Scientist: The target is RPABC3, a subunit shared by RNA polymerases I, II and III, from Sordariomycetes fungi.

Its sequence: MAGLGSDAQLFEDNFRVHKLSDKKYDRVDRIYATSEDKSIEITLDINNELFPCKEGDELNMLIATSLHYDGTKDDERGWRDVAKMGASEGSLADQYDYVCYGKIYKFEDGEDGQTIKAYISFGGLLMSLVGPYKKLTPLRVEYVYLLVRRR

The starting 67-residue minibinder: GPRVFIEEEYDEEEGALKVRVEVGDRVVEATLYASPFDEEKIARFSSAITDALRKHDGPVRLDVNLD

Here is the predicted structure of the unmutated complex.
Amino acid sequence: MAGLGSDAQLFEDNFRVHKLSDKKYDRVDRIYATSEDKSIEITLDINNELFPCKEGDELNMLIATSLHYDGTKDDERGWRDVAKMGASEGSLADQYDYVCYGKIYKFEDGEDGQTIKAYISFGGLLMSLVGPYKKLTPLRVEYVYLLVRRR
Amino acid sequence: GPRVFIEEEYDEEEGALKVRVEVGDRVVEATLYASPFDEEKIARFSSAITDALRKHDGPVRLDVNLD
């Protein structure tokens, strides 16, 4: 499949990092970033050696349920992880610098009824997204990949 | 820089957080046992993974118990 986007690609936007946490652990930073139209605010815990960020960095972020270009869902039956079929020549991850797999564990409605807040855990490293229902409602799923690249 | 790939999964049967990190050809598979999990233990786990990536050229497995 050669097209942009698939049913598995739930959210994509460009963000600018405007703050890092003042308090830090040795290897973990919390970054704060806002989308270009300022409608979405995120926080993201990162391993600061593997993917260092600074204020002013611009990032493209994609959230997807599958790494296959055609959106084919991963087989959860285990045996396919080892004996992968030649169904895909590469993965969506090849286009990105930092890829995490994690669980969406909470949603909160905003006071105005037009925004939601989504919370994602990547093995305890946390991400939050606050923004419009129209953009974030597709995240009403359980497990996702977060794919990040520098612009 | 080389692409970083992190796969994280909580294993409910073991009560363990399992992480696989790939940076170029280097691979660390790490398991954290912690009860309870908290921010400090997660940061220590991340630090241990980073240290393993620095010290080893080939694949390595480590278990971290912070109970």

Where is the site?

Colleague: The binder's first strand pairs with target Val99 and Tyr101, while its helix lies across target Tyr25, Arg27 and Leu50. Structures and outcomes alike are computed, not measured, with each effect drawn from comparing predicted interfaces.

Scientist: Take Phe5→Ile, Glu8→Asp and Glu39→Val. Strand residues Phe5 and Glu8 touch target Val99 and Gly123 respectively, and helical Glu39 pairs with target Arg30. Is this predicted to bind more poorly?

Colleague: Yes, more poorly, so the starting design stays. No reliable pose emerges to explain why.

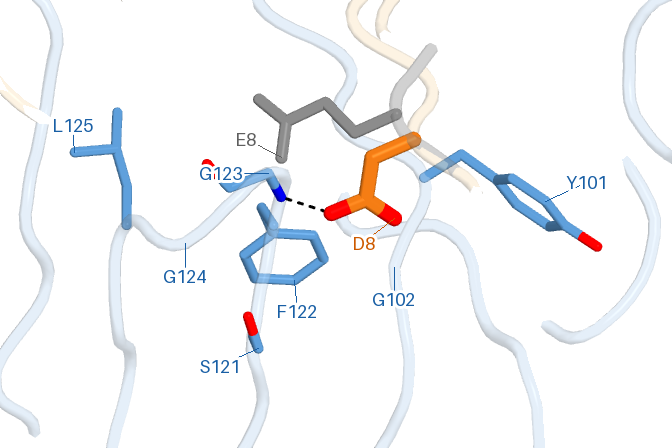
Glu8→Asp near target Phe122 and Gly123, with the old side chain gray, the new orange and target residues blue. Here and below, any dashes link polar atoms that lie close in one sampled model; some don't hold up in repeat predictions, and the text doesn't count them.

Scientist: Loop residue Pro36 has no lasting contact, while helical Thr50 touches target Arg27, Asn47 and Glu49. Is Pro36→Asp with Thr50→Ala enhancing, neutral or detrimental?

Colleague: Neutral in prediction, and not kept. Ala50 retains only Glu49, but a new hydrogen bond from binder Ser46 to Asn47 may compensate.

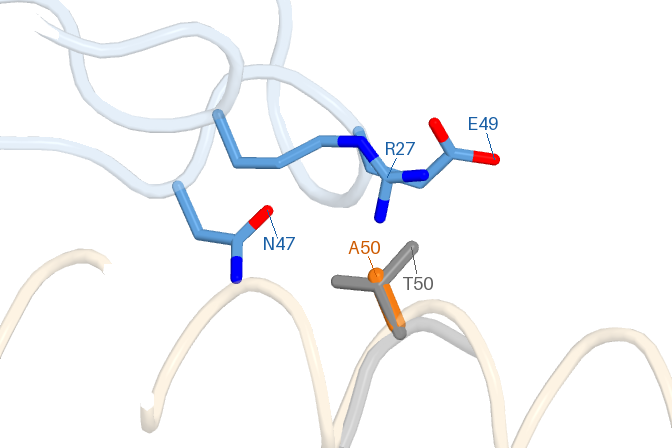
Thr50→Ala beside target Arg27, Asn47 and Glu49.

Scientist: Ile6 rests on target Tyr98 and Cys100, Glu8 on Phe122 and Gly123, and helical Ser46 grazes Leu125. Is binding gained or reduced with Ile6→Phe, Glu8→Phe and Ser46→Phe?

Colleague: Neither, as modelled, so none is kept. Phe46 packs against Leu125, perhaps offsetting the lost Tyr98 contact and Glu8's hydrogen bond.

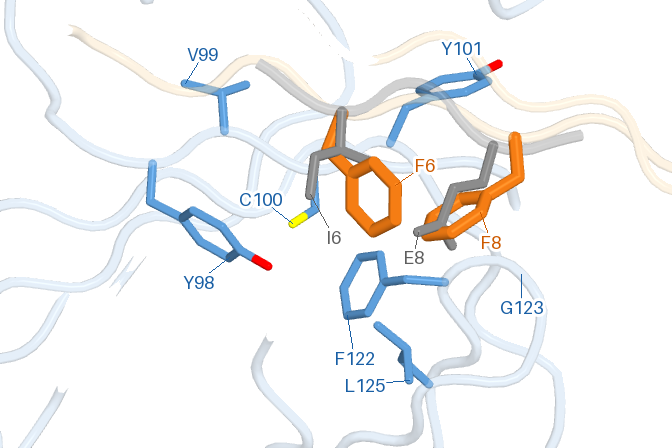
Glu8→Phe and Ile6→Phe near target Cys100, Tyr101 and Phe122.

Scientist: Val4, just before the strand, touches target Leu50 and Tyr98, Ile6 shares Tyr98, and helical Glu40 brushes Tyr25. Should Val4→Asp, Ile6→Met and Glu40→Ser increase affinity?

Colleague: No, a large decrease is expected. The pose is uncertain, though placing a charge against hydrophobic residues may be costly.

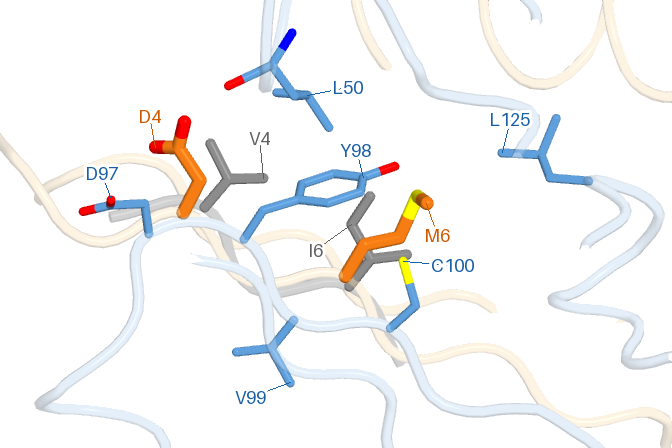
Ile6→Met and Val4→Asp near target Leu50 and Tyr98.

Scientist: Strand residue Glu7 grazes target Tyr101, and Asp63, on the fourth strand, has no stable contact. Your verdict on Glu7→Leu with Asp63→Glu?

Colleague: Tighter predicted binding, making this the best design so far. Leu7 lies against target Trp79 and Tyr101, whose rings probably prefer a hydrophobic neighbour. Glu63 stays off the interface.

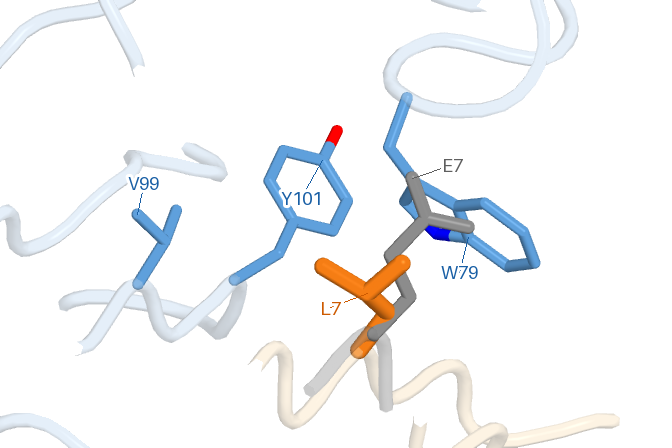
Glu7→Leu beside target Trp79 and Tyr101.

Scientist: Leu7 has those rings, and Glu39 pairs with target Lys24 and Arg30. Do Leu7→Phe and Glu39→Asp make a poorer binder than the best design so far?

Colleague: Yes, by prediction. Phe7 adds target Val82, but Asp39 loses both salt bridges, perhaps through its shorter reach.

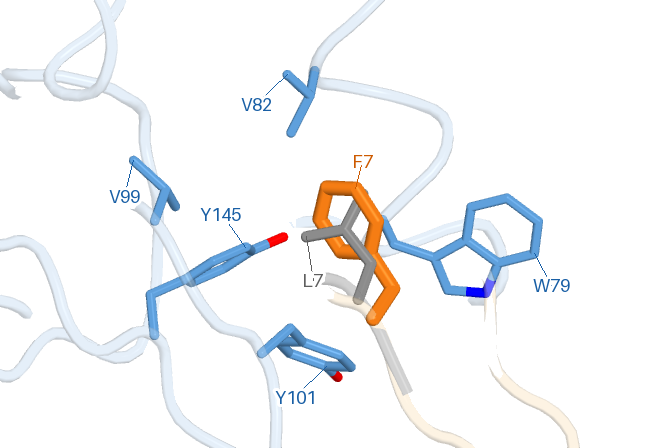
Leu7→Phe near target Trp79, Val82 and Tyr101.

Scientist: Second-strand Arg20 touches target Trp79, and Thr50 hydrogen-bonds to Asn47. How would you classify Arg20→Met with Thr50→Tyr?

Colleague: Strongly detrimental to predicted affinity. Met20 keeps Trp79, while Tyr50 reaches target Leu50 but loses the hydrogen bond. Its ring may be too bulky here.

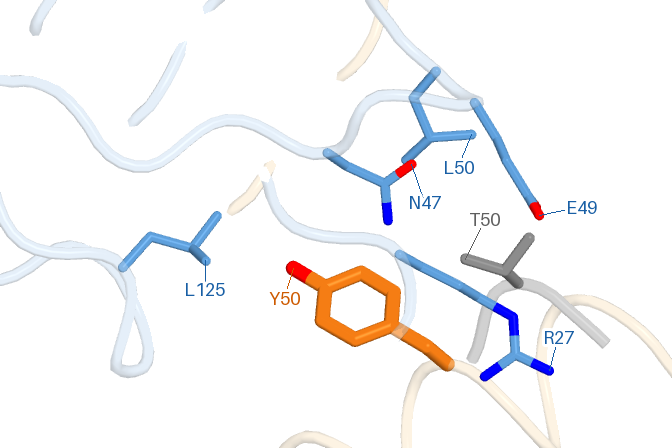
Thr50→Tyr near target Asn47 and Leu50.

Scientist: Phe5 sits on target Ala93 and Val99, and helical Ser47 on Arg27. Is binding gained or reduced with Phe5→Leu and Ser47→Tyr?

Colleague: Predicted binding is reduced. Tyr47 adds hydrogen bonds to target Asp26, but Leu5 trades Ala93 for Val82, and binder Arg3 loses hydrogen bonds, which may matter more.

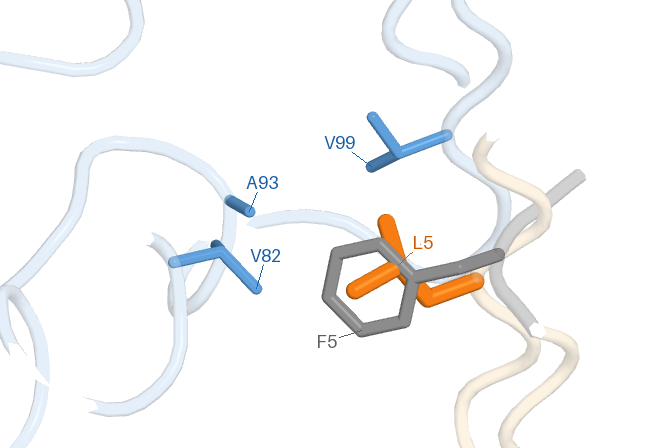
Phe5→Leu among target Val82, Ala93 and Val99.

Scientist: Should Leu7→Met and Glu39→Val raise affinity, replacing the leucine on target Trp79 and the glutamate bridging Lys24 and Arg30?

Colleague: No, a decrease is expected. Met7 adds target Tyr145, but uncharged Val39 forms no salt bridges, a possible cost.

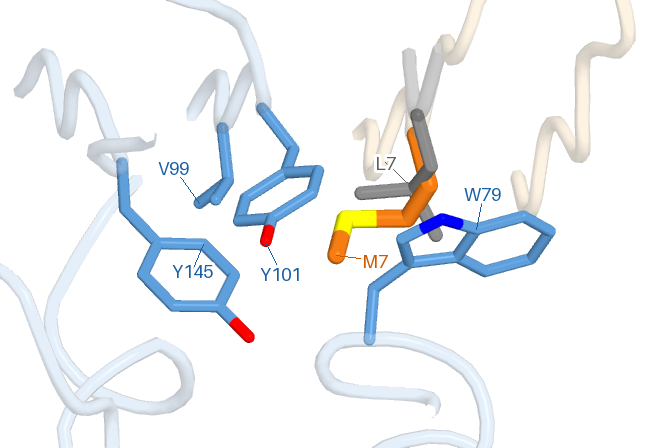
Leu7→Met near target Trp79, Tyr101 and Tyr145.

Scientist: Phe5 touches target Ala93 and Val99, Ser46 skims Leu125, and Thr50 bonds to Asn47. With Phe5→Glu, Ser46→Trp and Thr50→Ser, is binding tighter, looser or the same?

Colleague: Much tighter in prediction, and all three carry forward. Trp46 covers target Asn47 and Leu125 and hydrogen-bonds to Gly123's backbone. Ser50 keeps its bond and Glu5 makes little contact, so tryptophan filling spare space is a plausible but unisolated cause.

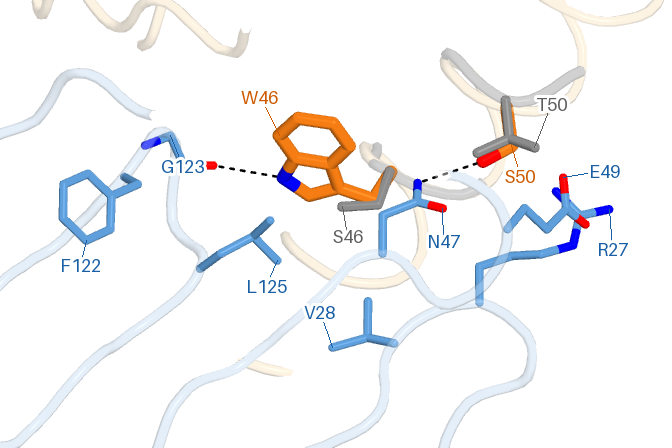
Ser46→Trp and Thr50→Ser near target Asn47, Gly123 and Leu125.

Scientist: Glu8 bonds to target Gly123, second-strand Lys18 lacks a steady partner, and helical Leu53 touches Leu50. Do Glu8→Ala, Lys18→Arg and Leu53→Met give a poorer binder?

Colleague: No, a better one is predicted, now the best design so far. Ala8 touches target Phe122 and Arg18 reaches Trp79, possibly outweighing Met53's fainter contact with Leu50.

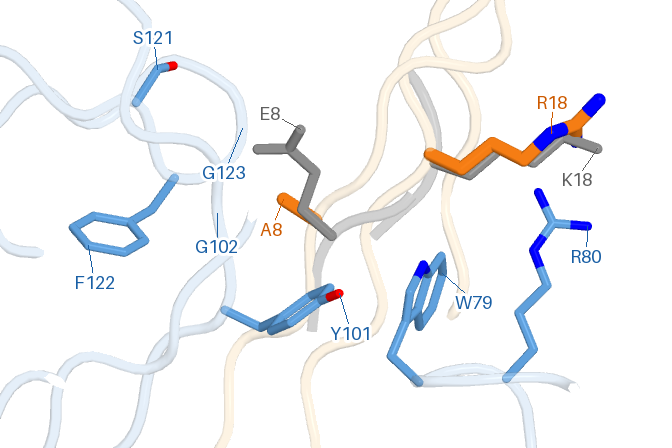
Glu8→Ala and Lys18→Arg near target Phe122 and Trp79.

Scientist: Ala8 touches Phe122, and helical Asp51 forms a salt bridge with target Arg27. Is Ala8→Phe with Asp51→Glu enhancing, neutral or detrimental?

Colleague: Highly detrimental, as computed. Phe8 packs more widely, but Glu51 loses Arg27 and the strand loses target Tyr143. Phe8 appeared in a neutral design earlier, which casts suspicion on the broken bridge.

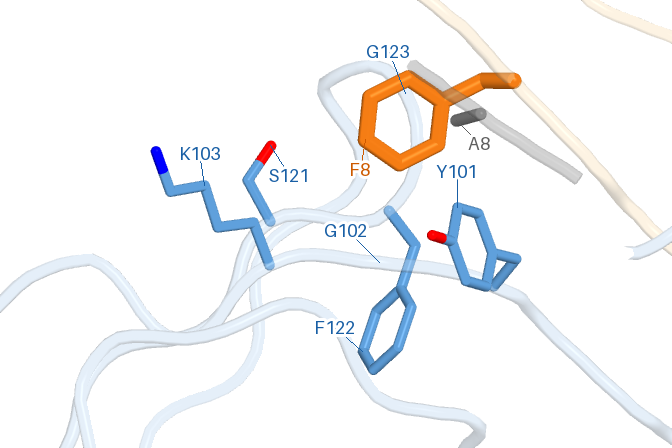
Ala8→Phe near target Tyr101, Phe122 and Gly123.

Scientist: Val4 touches target Leu50 and Tyr98, Leu7 the aromatic pair, and Asp51 Arg27. Is binding gained or reduced with Val4→Lys, Leu7→Val and Asp51→Trp?

Colleague: Reduced, in prediction. Lys4 and Val7 keep their partners, while Trp51 has none, again suggesting that the bridge matters.

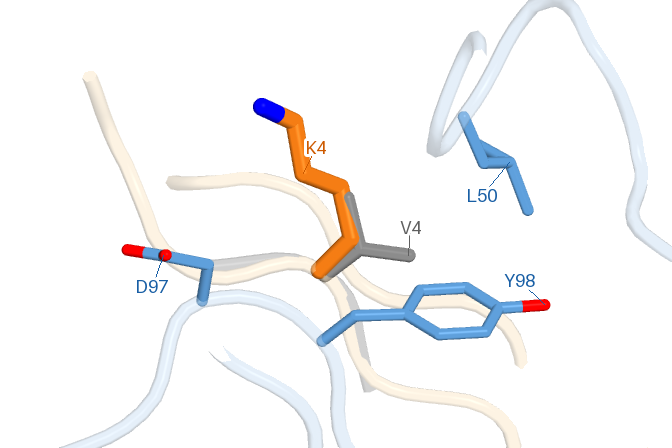
Val4→Lys near target Leu50, Asp97 and Tyr98.

Scientist: Leu7 meets target Trp79 and Tyr101, second-strand Leu17 meets Gly123, and Glu39 now touches only Tyr25. Should Leu7→Arg, Leu17→Met and Glu39→Phe increase affinity?

Colleague: No, little change is expected, and they are dropped. Arg7 keeps both rings, probably through its long side chain, and bonds to target Tyr145. Met17 keeps Gly123, and Phe39 shifts to target Leu126.

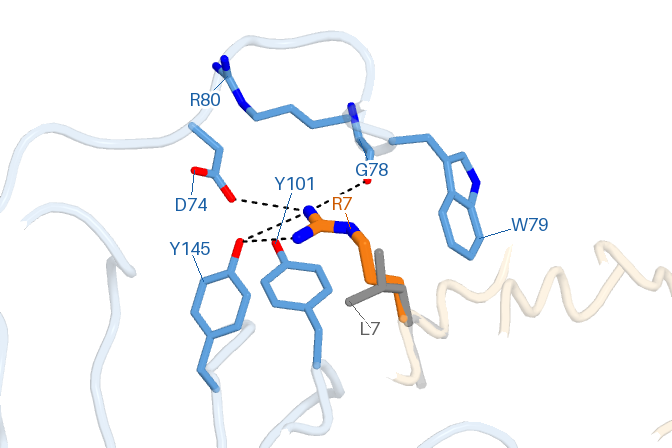
Leu7→Arg near target Trp79, Tyr101 and Tyr145.

Scientist: Val4 makes backbone hydrogen bonds with target Asp97 and Val99, and Glu5 hardly reaches Val99. Your verdict on Val4→Pro with Glu5→Phe?

Colleague: Tighter, as modelled, and both are kept. Proline, lacking an amide hydrogen, loses the Asp97 bond but may stiffen the loop. Phe5 regains target Ala93 and Val99, likely a better hydrophobic match.

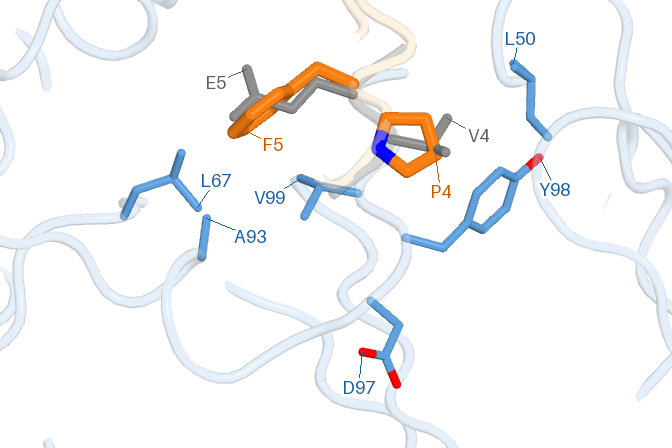
Val4→Pro and Glu5→Phe near target Leu50, Ala93 and Val99.

Scientist: Phe5 holds that patch, and Trp46 touches target Val28, Gly123 and Leu125. Do Phe5→Ile and Trp46→Tyr make a poorer binder?

Colleague: Yes, a poorer one is predicted. Tyr46 bonds to the backbone of target Phe122 and Gly123 but loses Val28, while Ile5 trades Ala93 for Val82. Either may fit less well.

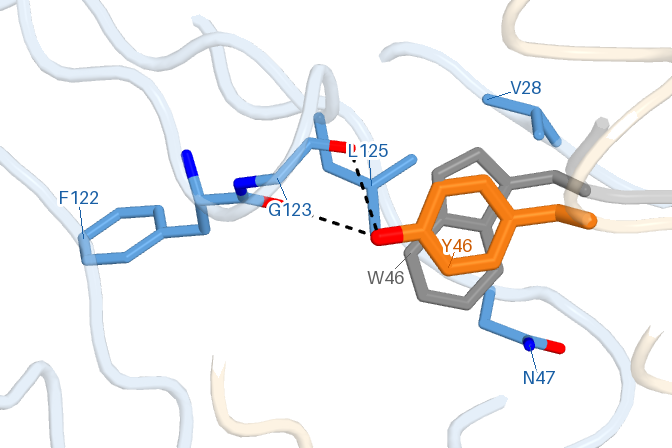
Trp46→Tyr near target Val28, Gly123 and Leu125.

Scientist: Pro4 touches target Leu50, Leu7 the aromatic pair, and Ala8 Phe122. How would you classify Pro4→Val, Leu7→Phe and Ala8→Glu?

Colleague: Neutral for predicted affinity, so they are not kept. Val4 recovers target Asp97, Phe7 keeps both rings, and Glu8 bonds to Gly123 and Tyr143. Binder Glu9 and Tyr10 lose Tyr143, perhaps cancelling the gains.

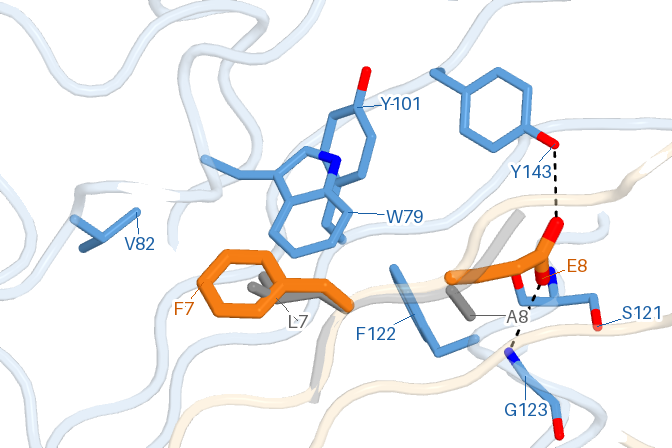
Ala8→Glu and Leu7→Phe near target Trp79, Gly123 and Tyr143.

Scientist: Which design is best overall?

Colleague: The one carrying Val4→Pro, Glu7→Leu, Glu8→Ala, Lys18→Arg, Ser46→Trp, Thr50→Ser, Leu53→Met and Asp63→Glu. It is predicted to bind far better than the start, with a confidently modelled interface.

Its sequence: GPRPFILAEYDEEEGALRVRVEVGDRVVEATLYASPFDEEKIARFWSAISDAMRKHDGPVRLEVNLD

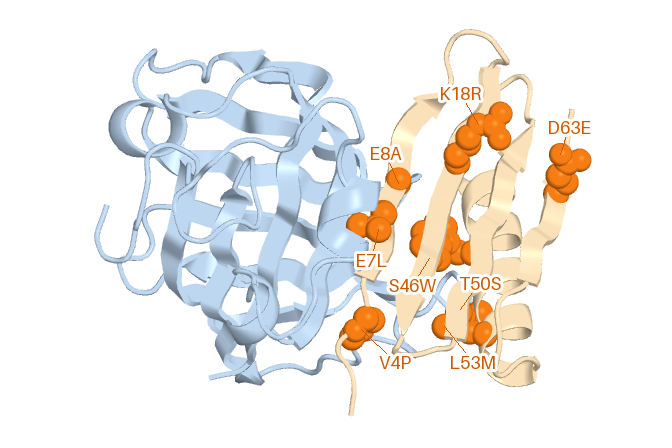
The final complex, with the target pale blue, the binder pale orange and changed side chains as orange spheres.

Scientist: What does this target want from a binder?

Colleague: The predictions favor a strand whose backbone pairs with target Val99 and Tyr101, carrying hydrophobic side chains: Pro4 and Ile6 against target Leu50, Phe5 against Ala93 and Val99, Leu7 against Trp79 and Tyr101, and Ala8 against Phe122. Positions 7 and 8 tolerate alternatives in some combinations.

On the helix, they favor a large Trp46 over target Leu125, a small polar residue at position 50 bonding to Asn47, and Asp51 paired with Arg27.

They argue against aspartate at binder position 4, leucine or isoleucine at 5, tyrosine at 50, and replacing Asp51. Because the substitutions come in groups, each of these preferences is an inference.